Designing a minibinder against a FadR/GntR family regulator

A histidine, with its polar ring set among leucines and valines, stands out on the largely helical site considered here. The target is a FadR/GntR family transcriptional regulator from Bacillaceae, possibly just one domain of it, and the binder is a 65-residue miniprotein with two helices. All structures are modeled, and every effect on binding is a computed estimate that no experiment has tested.

Target sequence: ALLMKKEDVKQLLEVRKLLEIGVASLAAEKRTEADLERIQDALKEMGSIEADGELGEKADFAFHLALADASQNELLKHLMNHVSSLLLDTMRDTRKIWLFSKKTSVQRLYEEHERIYNAVAAGNGAQAEAAMLAHLTNVEDVLSGYFEENVQ

Starting binder, the first working design: DDDDDDDDSEEERELKFAIKVLYALQKIKRENKERKKRGESNPEIDSLLKKLIDFLIKEIKDYLK

Predicted starting complex, target first:
Amino acid sequence: ALLMKKEDVKQLLEVRKLLEIGVASLAAEKRTEADLERIQDALKEMGSIEADGELGEKADFAFHLALADASQNELLKHLMNHVSSLLLDTMRDTRKIWLFSKKTSVQRLYEEHERIYNAVAAGNGAQAEAAMLAHLTNVEDVLSGYFEENVQ
Amino acid sequence: DDDDDDDDSEEERELKFAIKVLYALQKIKRENKERKKRGESNPEIDSLLKKLIDFLIKEIKDYLK
């Protein structure tokens, strides 16, 4: 069962947009090669998760925390740590909705994260910001559509 | 586009960011106020907002000390 109601999800996504767009932009600017390796490892794990029967929320979580580390900004890293427990639960619920509702696919979700990684690897802050915003907006749209169809 | 002082220290840039984020979080908290009065808010999100706001206030105070 979902832990959060529609308005809870919207509020958490608003917080995520506030923090993670900046995280992506700064990660593109300041990441090291070691940072890129950790981000890529999380992305690879995300791509392999479907074969293991897991929802992939832990790899998704690790991807976003690796980006925060790559931002080299201690404030953002601490803020993301505070978000972390709710973030994991939200990602689990989001991925359940995505997989069972057929409104998107695991491949599409992977491709959204891959675009973020590619922008960060290229050092392109504006592209990383746009890719993260697009990802979070798609998450919001899928969840909003689910609640509109399944609130009974 | 030609808008920022490249002379800001990393600490000054972090302070400006912290104030911006604090303002945005306080706005979210105010928007949630009516839900909280009706008992419709999620206590985990309420707790998260409080933790983030308290942390940012502490960081700003420490910088200004």

1. What does Leu52Ala do in the binder's second helix? It is predicted to diminish binding and is dropped. Leucine rests against the target's Leu79, His82 and Val83, whereas the alanine design cannot be placed reliably. A methyl group is probably too small to fill this mostly hydrophobic patch.

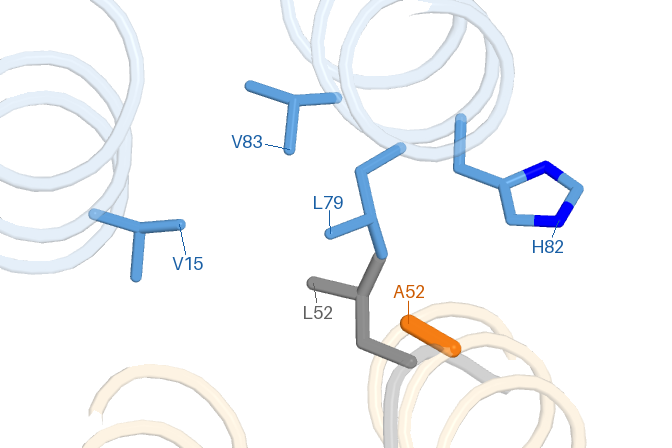
Leu52Ala beside target Val15, Leu79, His82 and Val83, with the old side chain gray, the new one orange and target residues blue. Only one of the repeated predictions is pictured each time, with dashes for its possible hydrogen bonds; the description keeps to bonds found in a majority of the models.

2. How does Glu14Asn fare in the binder's first helix? Predicted binding is much stronger, and this becomes the working design. Glutamate only grazes target Asn73, Glu74 and Leu75, while asparagine hydrogen-bonds to Asn73 and lies against Leu75. Binder Arg13 also gains a salt bridge to target Glu29. A shorter, neutral side chain plausibly settles more easily beside the target's acidic Glu74.

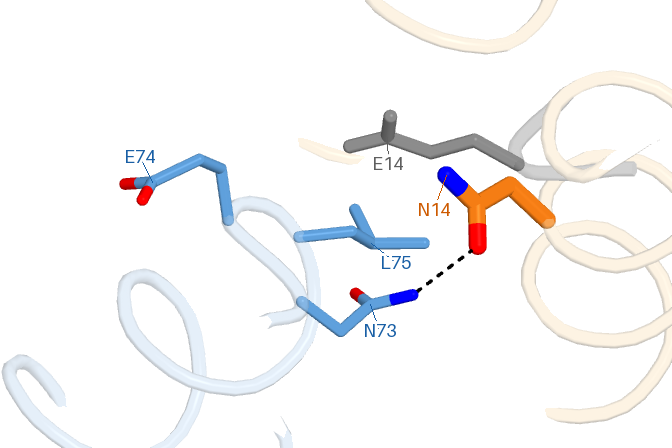
Glu14Asn with target Asn73, Glu74 and Leu75.

3. Does Asp6Pro, in the binder's acidic opening stretch, make a difference? It is predicted to be harmless but offers no clear gain, so aspartate stays. Neither residue keeps a steady hold on the target, which may explain the tolerance, although binder Phe17 picks up a contact with target Leu75.

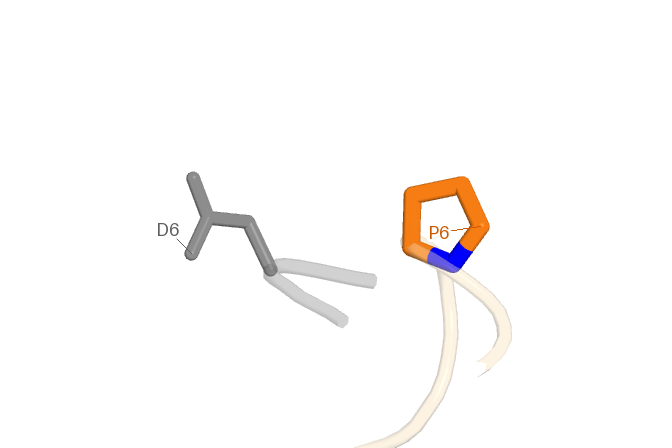
Asp6Pro, with the old binder laid onto the new pose and no target residue near enough to draw.

4. What happens when Asn14Glu and Phe17Leu come together in the first helix? Predicted affinity falls, and neither is kept. Glutamate trades the hydrogen bond to target Asn73 for one to the backbone of Leu75. Leucine touches target Leu75 as well as Leu76, the phenylalanine's partner. Undoing the earlier asparagine substitution is a likely cost, but the leucine's own effect is not isolated.

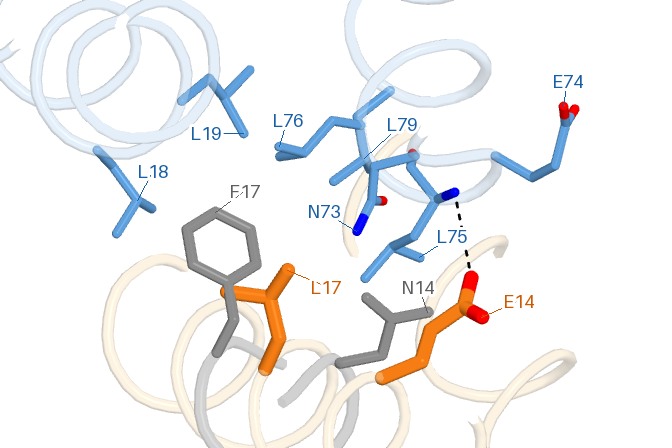
Phe17Leu and Asn14Glu near target residues including Asn73, Leu75 and Leu76.

5. How about Ala18Arg with Arg35Tyr, both in the first helix? The pair is predicted to be very harmful and is discarded. Beforehand, binder Ala18 just brushes target Leu75, and binder Arg35 lies along target Glu7 and forms a salt bridge with Asp8. The new design has no dependable bound position. Tyrosine cannot supply that positive charge, and arginine may crowd the target's leucine, so either could be responsible.

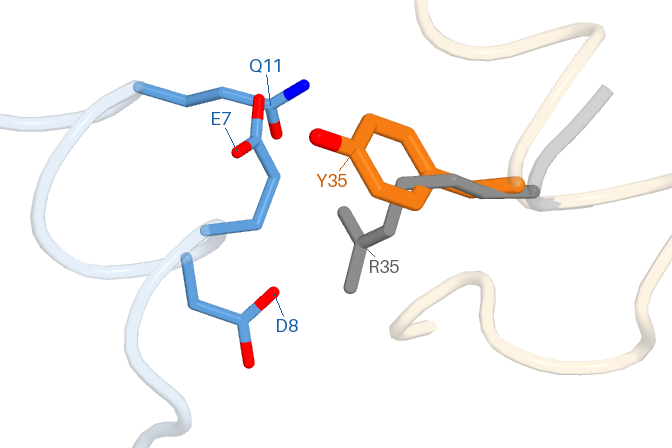
Arg35Tyr laid onto the earlier design's pose, with target Glu7, Asp8 and Gln11.

6. What follows from Asn42Asp in the loop between the binder's helices? Predicted affinity falls sharply, so asparagine remains. It touches and hydrogen-bonds to target Asp8, while the aspartate design's placement is uncertain. The two side chains are nearly the same shape, which points to repulsion between neighboring negative charges as a likely cause.

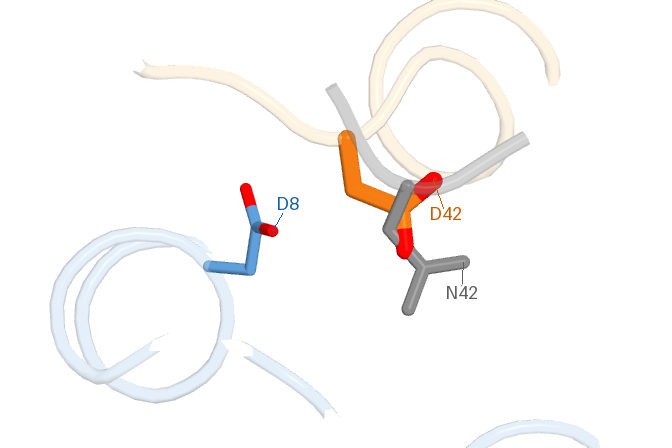
Asn42Asp next to target Asp8.

7. What is the effect of Glu10Trp, early in the first helix? It is predicted to diminish binding greatly and is set aside. Glutamate forms a salt bridge with target Lys30, whereas tryptophan leans on target Gln72 and Asn73. A bulky ring against this polar loop appears to be a poor exchange for a charge pair.

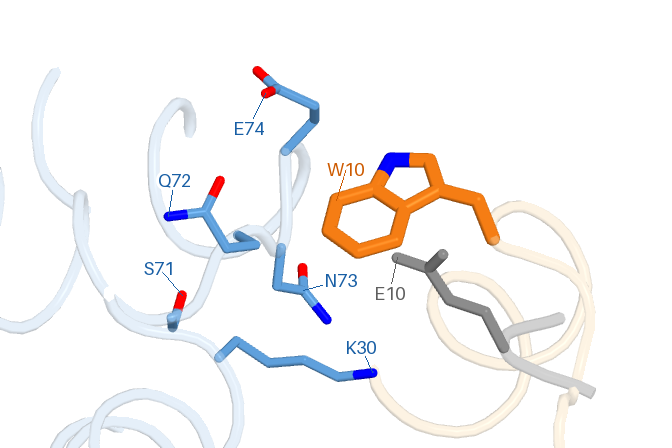
Glu10Trp with target Lys30 and the stretch from Ser71 to Glu74.

8. How does the second helix take Leu49Phe? Predicted binding is weaker, and leucine is retained. It scarcely reaches target Val15, while phenylalanine presses on both Val15 and Gln11. However, binder Asn14 loses its packing against target Leu75, and binder Glu44 leaves target Leu86. The larger ring may win local contact by shifting the rest of the binder.

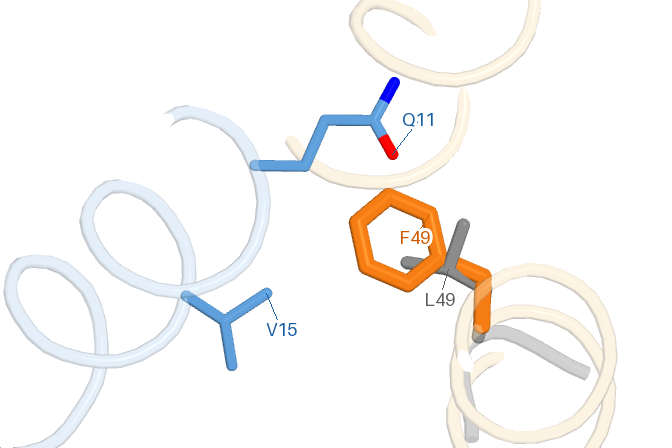
Leu49Phe beside target Gln11 and Val15.

9. What comes of Glu44Met, near the start of the second helix? It is predicted to boost binding and joins the working design. Glutamate touches target Leu86 and, in the starting model, sits near the like charge of Asp89. Methionine rests against that aspartate, so relief of repulsion is a reasonable explanation. Nearby, binder Ser47 reaches target Leu86 and binder Lys51 hydrogen-bonds to the backbone of target His82. The gain comes despite losing the salt bridge from binder Arg13 and the hydrogen bond from binder Asn42.

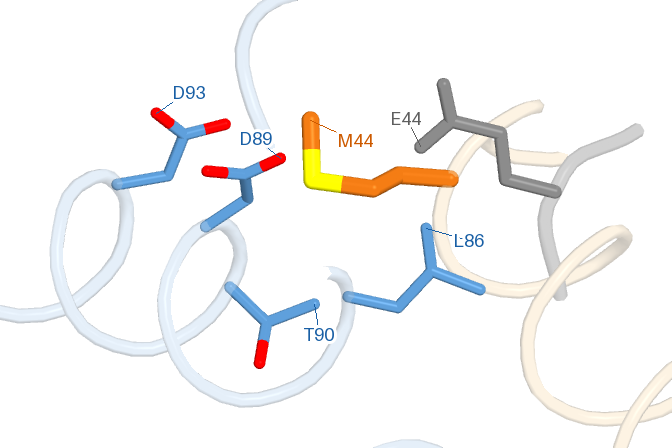
Glu44Met with target Leu86, Asp89, Thr90 and Asp93.

10. Does Asn32Gln in the first helix change anything? Predicted binding is far weaker, so the working design stands. Asparagine sits against target Gln11 and hydrogen-bonds to it, but glutamine hardly meets it. Both carry an amide, which suggests that the extra methylene puts this group out of register with its partner.

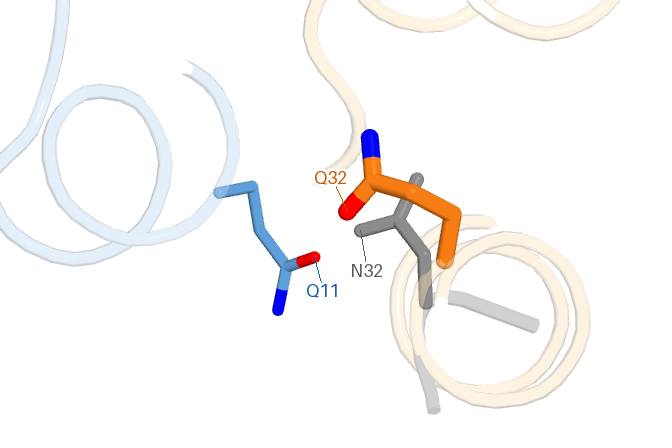
Asn32Gln next to target Gln11.

11. Where does Leu25Val, midway along the first helix, lead? Predicted affinity falls steeply, and the substitution is rejected. Leucine nestles against target Val15 and Leu18, whereas the valine design yields no trustworthy arrangement. Valine is also hydrophobic, but its shorter reach and lower preference for helices may both count against it.

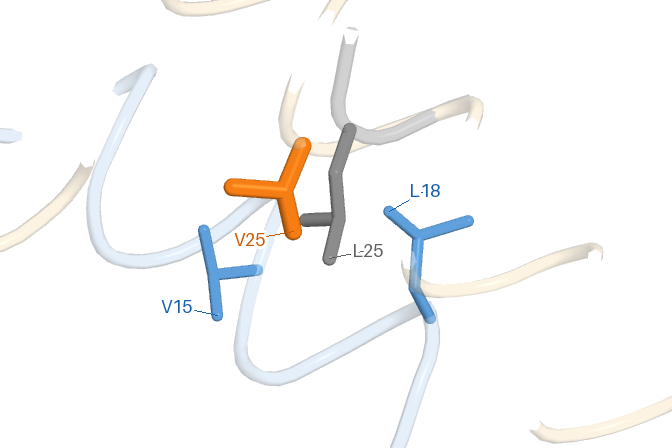
Leu25Val beside target Val15 and Leu18.

12. What does Lys51Tyr bring to the second helix? It is predicted to be harmful and is not adopted. Lysine contacts target His82 and Leu86 and hydrogen-bonds to the histidine's backbone. Tyrosine stays against His82 but bonds to target His78, while binder Leu25, Met44 and Ser47 lose or change partners. Accommodating the ring may disturb packing elsewhere.

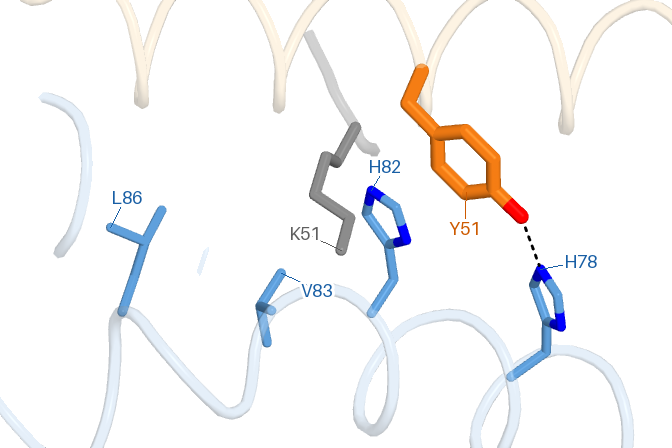
Lys51Tyr with target His78, His82, Val83 and Leu86.

13. How do Ala24Arg in the first helix and Glu40Asp in the connecting loop fare together? Predicted affinity rises, and both enter the working design. Arginine keeps alanine's contact with target Leu18 and adds a salt bridge to target Glu14, which is no longer close to the like charge of binder Glu31. In the loop, glutamate only skims target Asp8, whereas aspartate pairs with target Lys5. Better charge matching probably outweighs some lost packing at binder Leu25 and Asn32, though neither substitution can be credited alone.

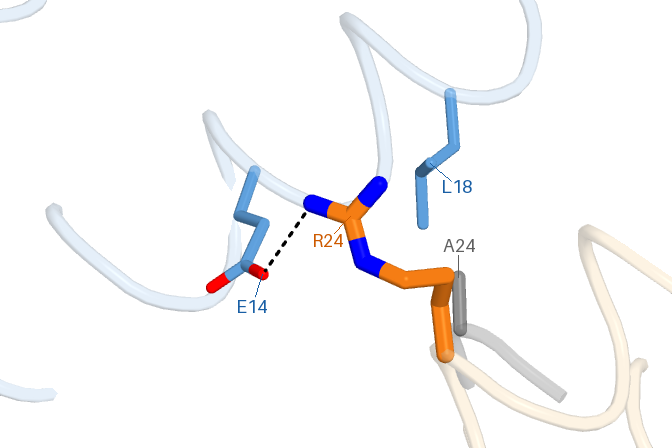
Ala24Arg beside target Glu14 and Leu18.

14. What about Asn42Ser in the same loop? It is predicted to diminish binding markedly and is left out. Both residues touch target Asp8, and the serine design adds a backbone hydrogen bond there. Farther away, binder Ser47 and Lys51 part from target Leu86, binder Leu48 leaves target Leu87, and binder Glu31 again nears target Glu14. Asparagine may therefore help the loop position both helices.

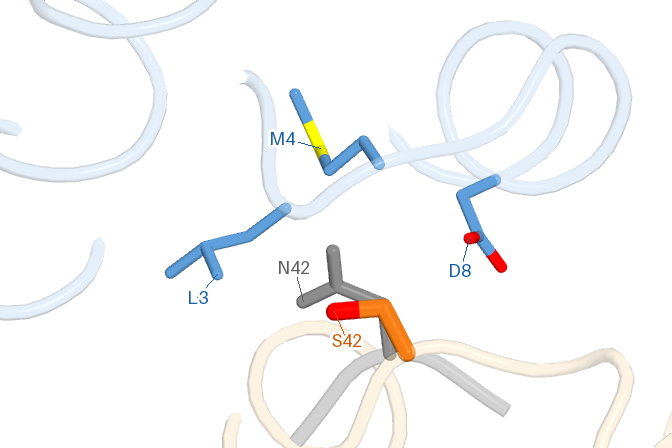
Asn42Ser with target Leu3, Met4 and Asp8.

15. What results from Arg35Lys in the first helix plus Ile45Thr in the second? Predicted binding is much weaker, and both are abandoned. Arginine pairs with target Asp8, and isoleucine fits against target Met4 and Leu12, but the new design's contacts cannot be read with confidence. Lysine keeps the charge with different hydrogen-bonding geometry, while threonine offers less hydrophobic surface. Either or both could matter.

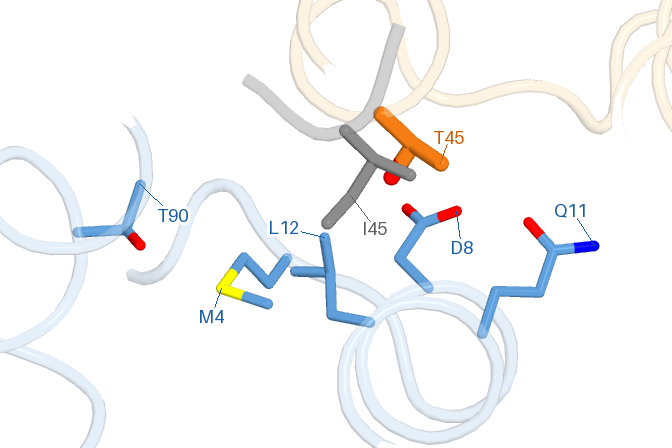
Ile45Thr among target Met4, Asp8, Gln11, Leu12 and Thr90.

16. How does the loop substitution Ser41Gly combine with Ile45Leu? The combination is predicted to be harmful, leaving the working design as it is. Neither serine nor glycine makes lasting contact with the target. Leucine lies against target Gln11 instead of Met4 and Leu12, and binder Asn32 loses its hydrogen bond to Gln11, although binder Asn42 regains one to target Asp8. Altered side-chain branching could be the cause, as could a looser loop.

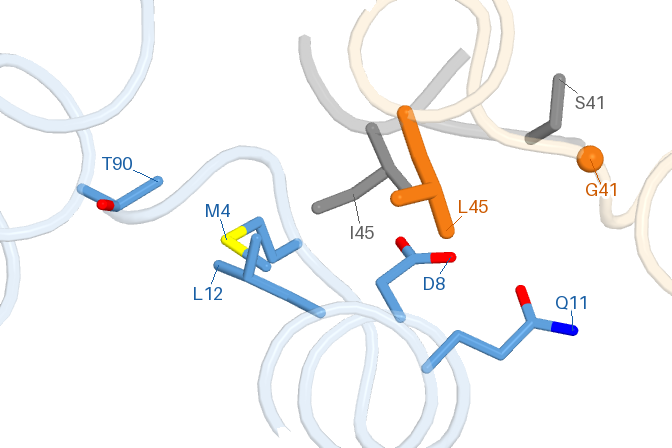
Ile45Leu and Ser41Gly with target residues including Met4, Gln11 and Leu12.

17. What does Lys51Ala do in the second helix? Predicted affinity is essentially unchanged, and lysine stays. In the working design it rests on target Leu86, which alanine hardly reaches, and binder Leu48 also slips off that leucine. The lysine side chain thus seems dispensable, suggesting that the earlier tyrosine suffers from its own bulk or shape.

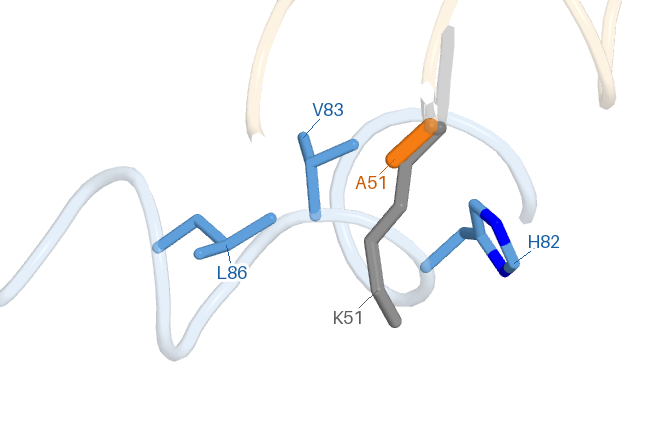
Lys51Ala beside target His82, Val83 and Leu86.

18. What if Ile28Gln in the first helix accompanies Asp40Glu in the loop? Predicted affinity falls a long way, and neither is carried forward. Isoleucine lies across target Gln11 and Glu14, and aspartate forms the salt bridge to target Lys5. With both replaced, no convincing complex emerges. Earlier working designs tolerate Glu40, which casts suspicion on losing isoleucine's compact hydrophobic surface, but the effects are not separated.

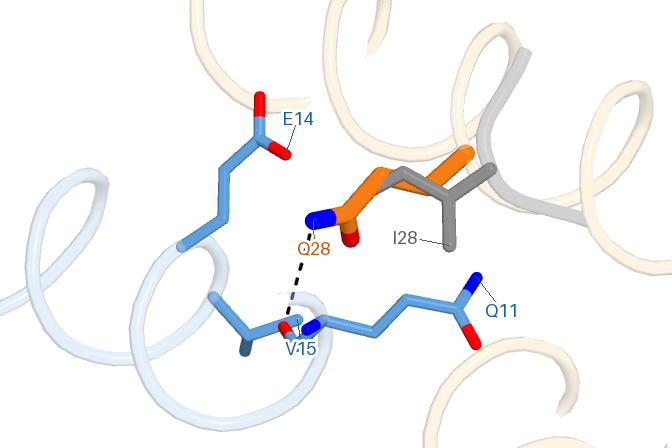
Ile28Gln with target Gln11, Glu14 and Val15.

19. How do Phe17Trp and Phe55Met, one in each helix, perform? Predicted binding is about the same, so both phenylalanines remain. Tryptophan keeps the contacts with target Leu75 and Leu76 and extends to Leu19 and Leu79. Methionine holds target His78, Leu79 and His82 but gives up Leu75. A gain may offset a loss, or both substitutions may be neutral.

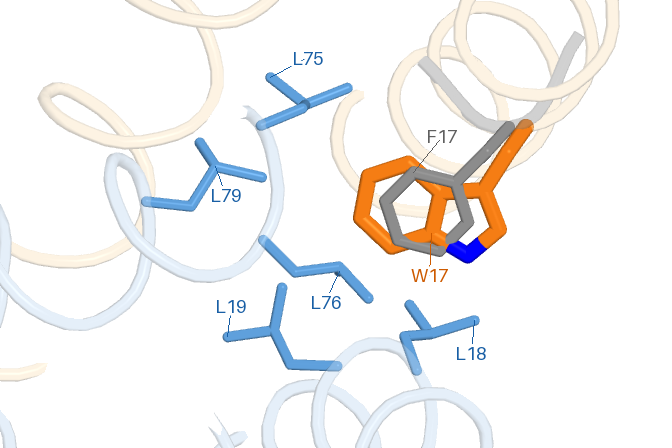
Phe17Trp among target Leu18, Leu19, Leu75, Leu76 and Leu79.

The best design overall is design 13, which carries Glu14Asn, Ala24Arg, Glu40Asp and Glu44Met. Its interface is modeled with confidence, and its predicted binding is much stronger than the starting binder's.

Final sequence: DDDDDDDDSEEERNLKFAIKVLYRLQKIKRENKERKKRGDSNPMIDSLLKKLIDFLIKEIKDYLK

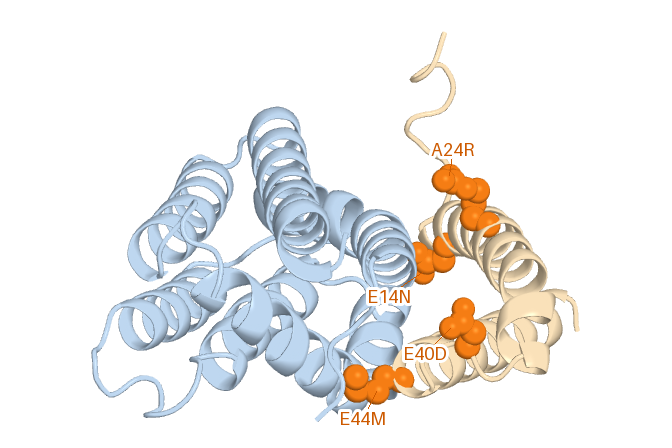
The final complex, with the target pale blue, the binder pale orange and side chains that differ from the start as orange spheres.

What does this target want from a binder? The predictions favor a hydrophobic center, with binder Leu25 against target Val15, binder Ile45 against target Met4 and Leu12, and binder Leu48 and Leu52 around target Val83. Binder Ile28 covers target Gln11 and Glu14, while large nonpolar side chains at binder positions 17 and 55 cover the region around target Leu75 and Leu79.

Around that center, the predictions favor short neutral amides at binder positions 14, 32 and 42, glutamate at 10, arginine at 35 facing target Asp8, and uncharged methionine at 44 beside target Asp89. Binder Arg24 and Asp40, favored as a pair, complement target Glu14 and Lys5. The models argue against putting acids beside the target's acids, shrinking the central leucines, or adding aromatic rings at binder positions 10, 49 and 51, even where those rings make new contacts.